The target was a bacterial DUF1844 domain-containing protein.

Target sequence: MSDEQYKKCGDHAGFDPHKVDFSTFVLSLGTSVMMHLGQGPTEAGMEVSLPLARQMIDIIAMLKDKTQGNLDENEQHLIDTLLFDLRLKYIDVCKATPKTTEEKD

Starting binder sequence: SRLARIEAAIRFERAQFIVGRGMLLRAKAKAAKEGTGAARRYMASIDNLLRQLKENHESRMRYLKSLQ

Predicted complex (target, then binder):
Amino acid sequence: MSDEQYKKCGDHAGFDPHKVDFSTFVLSLGTSVMMHLGQGPTEAGMEVSLPLARQMIDIIAMLKDKTQGNLDENEQHLIDTLLFDLRLKYIDVCKATPKTTEEKD
Amino acid sequence: SRLARIEAAIRFERAQFIVGRGMLLRAKAKAAKEGTGAARRYMASIDNLLRQLKENHESRMRYLKSLQ
């Protein structure tokens, strides 16, 4: 009953979204990380936030753990590659970001 | 305003596509260096993802532009 109503609302959306799969979902999370790291086009207007970027990286890592044993070889390769690259970019951005430090004699 | 919000959504969608395509292309370039059968299958899967990303991007852009 409720599943049928959910499907009917999709018929009226006027937008036919592409098929959802694990790889495209993980990619979408990765693009959000990159945007929070300031790595997107400036016209996008996304707020740069290292804390939000790290949280989303950790979400991707949690998904990798929860899906252990349930990914095909290509899905596994992609999430591993993306997670590695995102962590490296996070570190690069973190090192390039000025910090307030107490410098005392 | 409504028009300003639609224009912002268009800019965001374009940014999502640019960044996502770049991430896939980087992943493919790294796999090309491996030279194995598994790497070739993975590269083929990335080509399929690039196709899907482009088709979804075009569909979302058509929708957003139709709201203007």

None of the binders was made or assayed, and all structures and binding effects described here are computed predictions.

## Candidate 1

As far as predicted binding went, replacing binder Lys30 with Asn and Arg41 with His was detrimental. Lys30, on the first helix, had formed a salt bridge with target Asp85, which the shorter Asn hardly reached. On the second helix, His41 exchanged a salt bridge with target Glu73 for a hydrogen bond to Asn74. The lost charge pairing probably explained the decline, and the starting design remained the parent sequence.

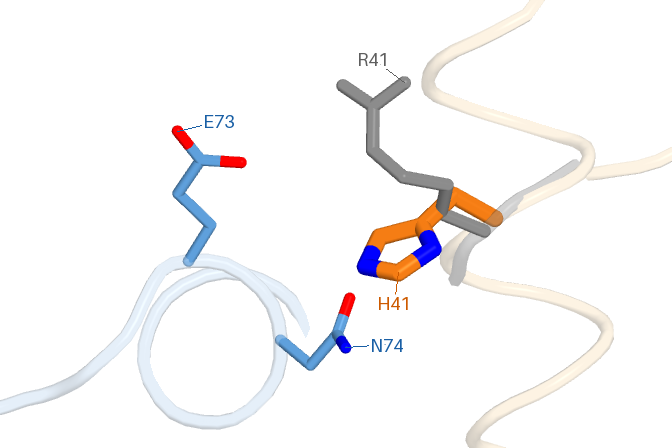
Arg41 to His near target Glu73 and Asn74, with the old side chain in gray, the new one in orange and target residues in blue. In every panel, a dashed line is a polar contact in that particular model; only those that persist from model to model count as bonds in the text.

## Candidate 2

The variant with Ser45 to Arg and Gln52 to Tyr, both on the second helix, showed poorer predicted binding. Arg45 kept the serine's contact with target Asn74 and added a salt bridge to Asp21. Tyr52 lay against target His18 and Thr24, where Gln had made only glancing contact. These apparent gains did not explain the result, and neither replacement was kept.

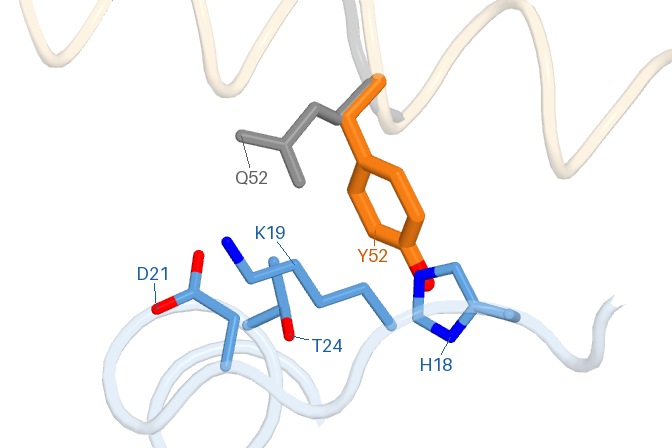
Gln52 to Tyr beside target His18, Lys19, Asp21 and Thr24.

## Candidate 3

With Gln16 to Trp and Gln52 to Arg, the binder seemed in the model to bind more strongly than the parent sequence. On the first helix, Trp16 gave up a hydrogen bond to target Thr31 and instead packed against Ser28 and Thr31. Arg52 reached a target loop, forming a salt bridge with Asp21 and a hydrogen bond to the Lys19 backbone, as suits a long, positively charged donor. These gains apparently outweighed some lost packing around target Leu27 and Leu86, and both replacements were carried forward.

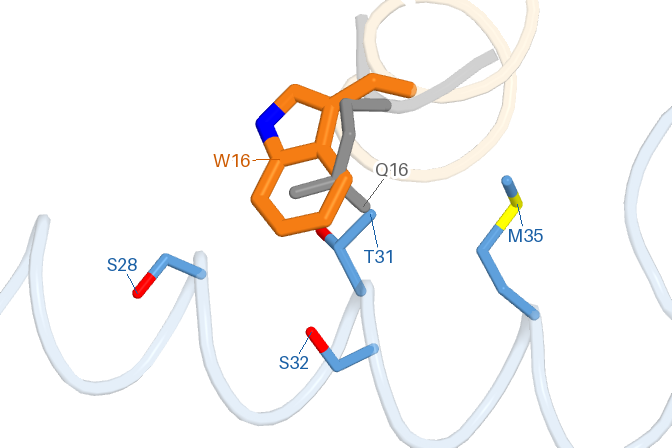
Gln16 to Trp beside target Ser28, Thr31, Ser32 and Met35.

## Candidate 4

There was reason to expect that Met23 to Trp with Tyr42 to Asn would make binding far weaker. Met23, on the first helix, had rested against target Gly30, Thr31, Met34 and Leu82, while Tyr42, on the second, had covered Asn74, His77 and Leu78. The variant could not be placed reliably on the target, so its contacts were unknown. Crowding by Trp, loss of the Tyr ring, or both could have been responsible, and the pair was discarded.

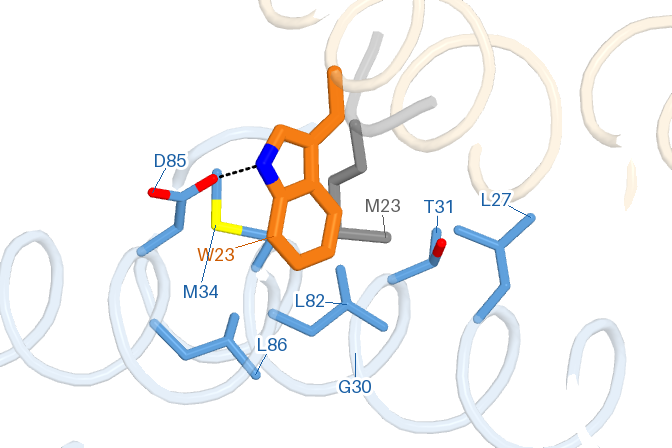
Met23 to Trp, shown with target residues including Leu27, Gly30, Thr31, Met34 and Leu82.

## Candidate 5

Predicted binding improved after Met23 to Ile and Tyr42 to Phe. Ile23 kept the contacts with target Gly30, Thr31 and Met34 and exchanged Leu82 for Leu27. Phe42 covered the same target residues as Tyr, suggesting that the hydroxyl was dispensable. A compact, less flexible hydrophobe may have suited the helical surface around target Gly30, although the replacements were not separated. Both entered the parent sequence.

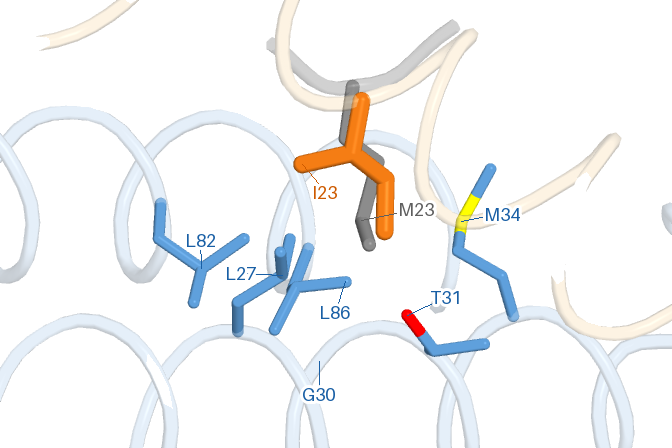
Met23 to Ile among target Leu27, Gly30, Thr31, Met34, Leu82 and Leu86.

## Candidate 6

For predicted binding, Ala27 to Leu with Lys30 to Arg was neutral. Binder Leu27 reached target Thr81, Leu82 and Asp85, whereas Ala had only brushed Thr81. Arg30 preserved the salt bridge to Asp85 and also leaned on Phe84. However, binder Arg26 now lay near the similarly charged target Lys89, and Ile23 lost contact with Thr31, which may have offset the gains. The parent sequence was retained.

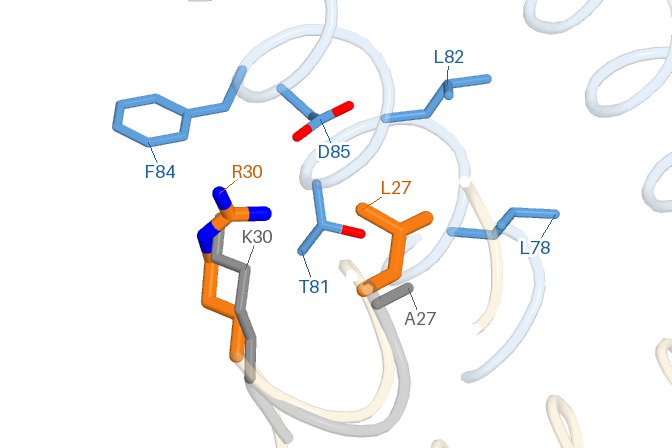
Lys30 to Arg and Ala27 to Leu near target Thr81, Leu82, Phe84 and Asp85.

## Candidate 7

The variant with Ala32 to Ser and Ser59 to Ala showed essentially unchanged predicted binding. Binder position 32 made no lasting contact with the target in either form. Ala59, on the second helix, merely grazed target Phe15, against which binder Arg60 now also packed. Both positions appeared peripheral, and neither replacement was adopted.

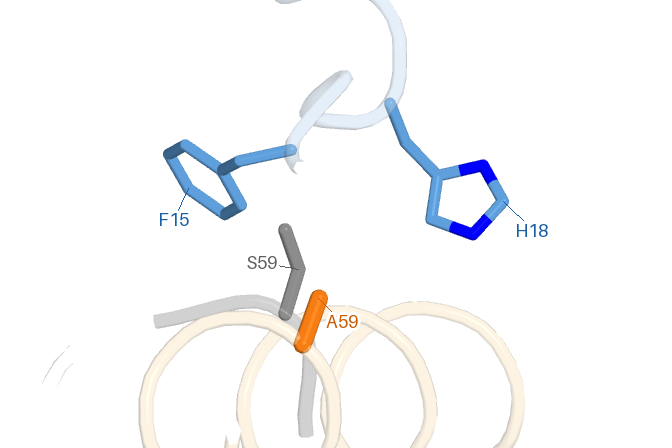
Ser59 to Ala near target Phe15 and His18.

## Candidate 8

After Trp16 to Lys and Ser59 to Ala, the modelled binder seemed to bind about as strongly as the parent sequence. Trp16 had lain across target Ser28, Thr31 and Ser32; Lys16 packed against Thr31 and Met35, presumably through its aliphatic stem. Binder Ala15 lost contact with Met35, and Ala59 again only skimmed Phe15. An aromatic ring thus appeared unnecessary at position 16, though the parent sequence kept its Trp.

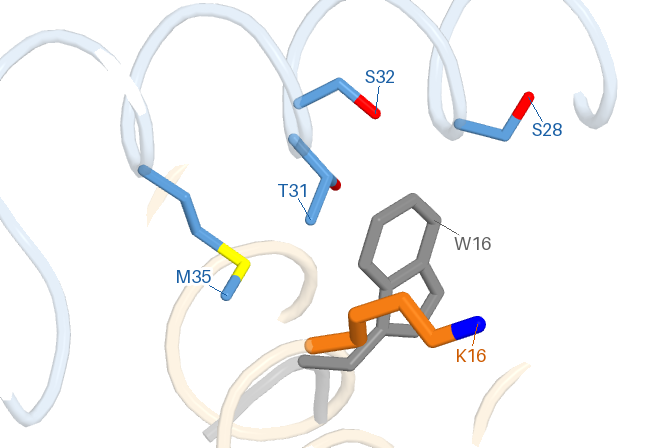
Trp16 to Lys beside target Ser28, Thr31, Ser32 and Met35.

## Candidate 9

Ala15 to Gly with Gly20 to Ser, both on the first helix, was expected to make binding stronger. Gly15 largely relinquished the alanine's packing against target Met35 and Pro41. Ser20, where Gly had scarcely met the target, packed against Leu27 and hydrogen bonded to Thr31, whose hydroxyl had lost its partner when binder Gln16 was replaced. This bond was a plausible source of the gain, although extra room at position 15 may also have helped. Both replacements were carried forward.

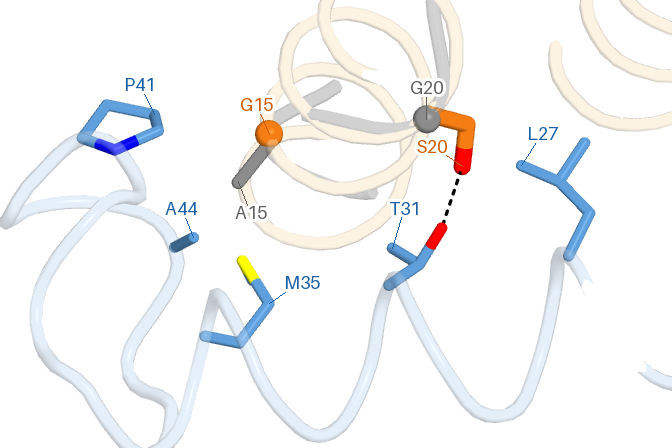
Ala15 to Gly and Gly20 to Ser with target Leu27, Thr31, Met35, Pro41 and Ala44.

## Candidate 10

Predicted binding deteriorated after Glu34 to Leu and Phe42 to Leu. Glu34 had been in marginal contact with target His77, and Leu34 made no stable contact. Leu42 still met target Asn74 and His77 but no longer packed against Leu78, while binder Lys30 gained contact with Thr81. The smaller side chain probably covered this patch less well than an aromatic ring, and the parent sequence stood.

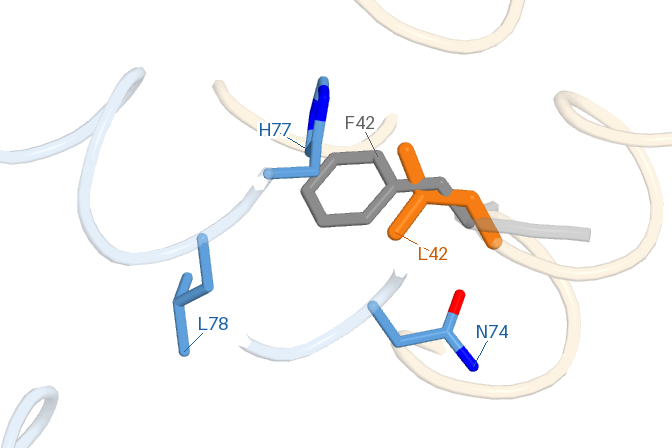
Phe42 to Leu against target Asn74, His77 and Leu78.

## Candidate 11

In terms of predicted binding, Arg11 to Ser with Gly15 to Ile was strongly detrimental. Arg11, early in the first helix, had packed against target Glu43 and hydrogen bonded to its backbone, but Ser was too short to do either. Ile15 added packing against target Pro41, Glu43 and Ala44, and binder Trp16 reached Met35. The lost Arg anchor, crowding by the branched Ile, or both may have outweighed these additions. Neither replacement was kept.

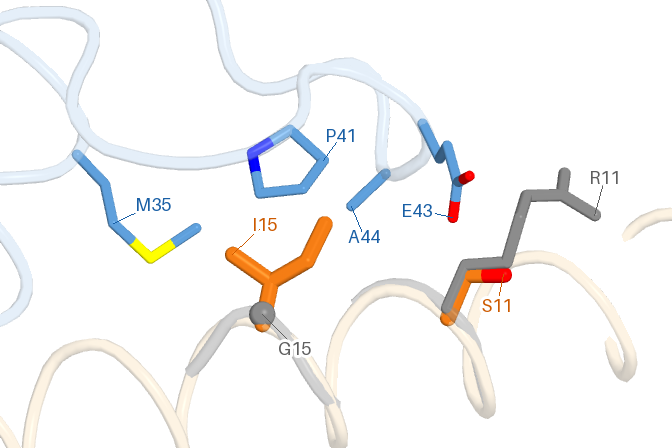
Gly15 to Ile and Arg11 to Ser near target Met35, Pro41, Glu43 and Ala44.

## Candidate 12

The variant with Ile18 to Leu and Ser45 to Arg showed weaker computed binding. Leu18 lost the isoleucine's faint contact with target Pro41. Arg45 again retained contact with target Asn74 and formed a salt bridge with Asp21, already the partner of binder Arg52. The contacts offered no clear explanation, but Arg45 had now appeared in two unfavorable pairs, casting suspicion on it. The parent sequence was unchanged.

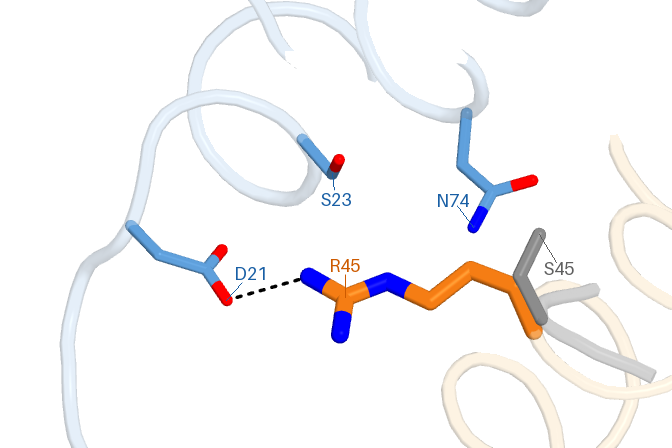
Ser45 to Arg near target Asp21, Ser23 and Asn74.

## Candidate 13

With Ala27 to Asn and Lys30 to Thr, the binder appeared in the model to bind less strongly than the parent sequence. Asn27 only skirted target Leu78, Thr81, Leu82 and Asp85. Thr30 lost the salt bridge to Asp85, and binder Arg26 ceased to pack against that residue, although Trp16 gained contact with target Met35. Together with candidates 1 and 6, this suggested that position 30 needed a long, basic side chain. The pair was set aside.

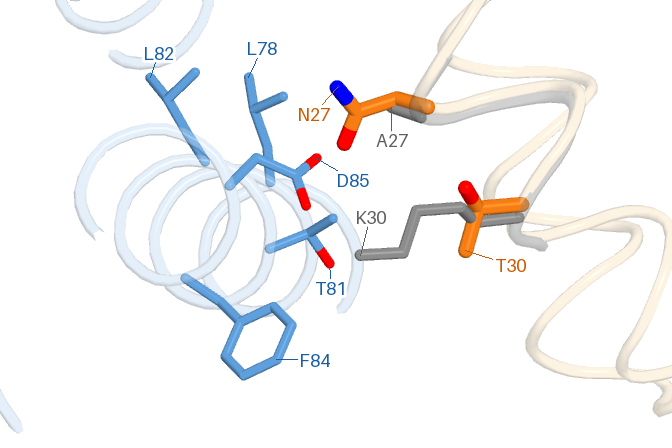
Ala27 to Asn and Lys30 to Thr near target Leu78, Thr81, Leu82, Phe84 and Asp85.

## Candidate 14

Ile23 to Tyr with Ile46 to Phe was expected to make binding much weaker. Tyr23 kept target Met34 but left Leu27, Gly30 and Thr31, instead meeting Leu82 and hydrogen bonding to Asp85. Binder Arg26 lost its salt bridge to that aspartate. Phe46 packed against target His77, whereas Ile had grazed Leu78, and the neighboring binder Phe42 exchanged Leu78 for Glu73. The added rings seemed to displace established interactions, and neither was retained.

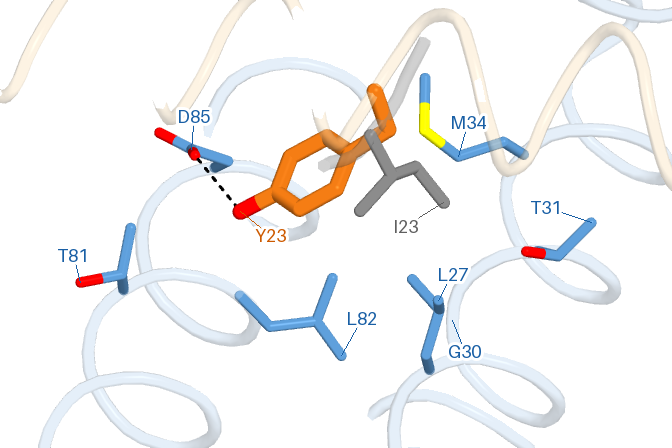
Ile23 to Tyr among target Leu27, Gly30, Thr31, Met34, Leu82 and Asp85.

## Candidate 15

Predicted binding remained comparable after Phe12 to Met and Ala27 to Leu. Met12 kept the contact with target Met46 and exchanged Met35 for Ala44, suggesting that this site accepted different hydrophobes. Binder Leu27 again packed against target Thr81, Leu82 and Asp85 without a net benefit, while Phe42 lost contact with Asn74. The parent sequence was kept.

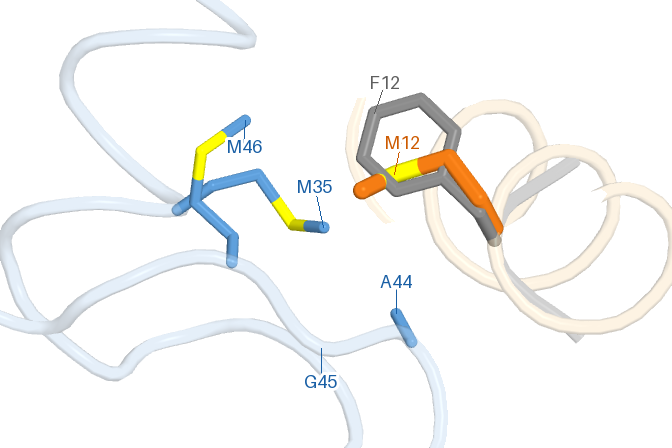
Phe12 to Met beside target Met35, Ala44, Gly45 and Met46.

## Candidate 16

As far as modelled binding was concerned, Glu34 to Lys with Ala38 to Lys was neutral. Lys34 lost the glutamate's slight contact with target His77. Lys38, at a second-helix position previously clear of the target, approached Glu73 without forming a salt bridge. Positive charge without a close partner apparently added little, and neither replacement was adopted.

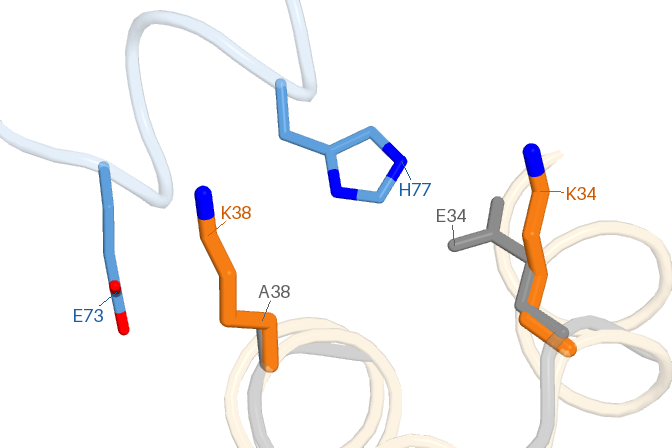
Ala38 to Lys and Glu34 to Lys near target Glu73 and His77.

## The final design and the target's preferences

The best design was candidate 9, which carried Ala15 to Gly, Gln16 to Trp, Gly20 to Ser, Met23 to Ile, Tyr42 to Phe and Gln52 to Arg. Its interface was modelled with confidence, and it was predicted to bind far better than the starting design.

Final binder sequence: SRLARIEAAIRFERGWFIVSRGILLRAKAKAAKEGTGAARRFMASIDNLLRRLKENHESRMRYLKSLQ

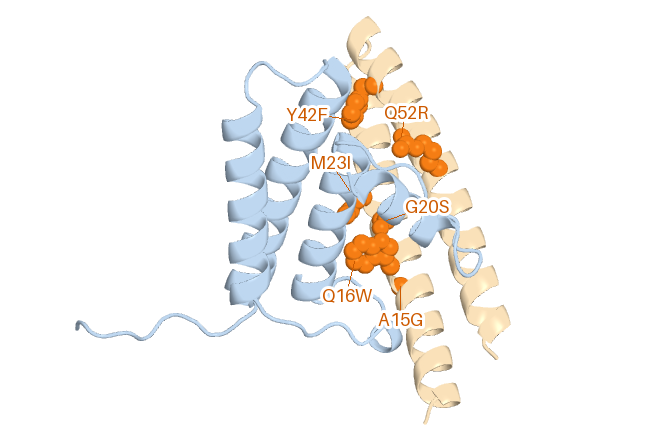
The final complex, with the target in pale blue, the binder in pale orange and side chains differing from the start as orange spheres.

Because replacements came in pairs, the preferences of single positions were inferred. On the target helix bearing Leu27, Gly30, Thr31 and Met34, the predictions favored a compact hydrophobe at binder position 23, flanked by Val19 and Leu24, and a small hydrogen-bonding residue at 20. They favored Phe at 42 over target Asn74, His77 and Leu78, and a hydrophobe at 12 against target Met46, while position 16 accepted Trp or Lys. Around this core, they favored long, basic side chains: binder Arg26 and Lys30 for target Asp85, Arg41 for Glu73, Arg52 for Asp21, and Arg11 for the Glu43 backbone. They argued against shortening these basic residues, losing the ring at 42, placing large rings at 23 or 46, and enlarging the small residues at 15 and 45, even where the larger side chain made new contacts.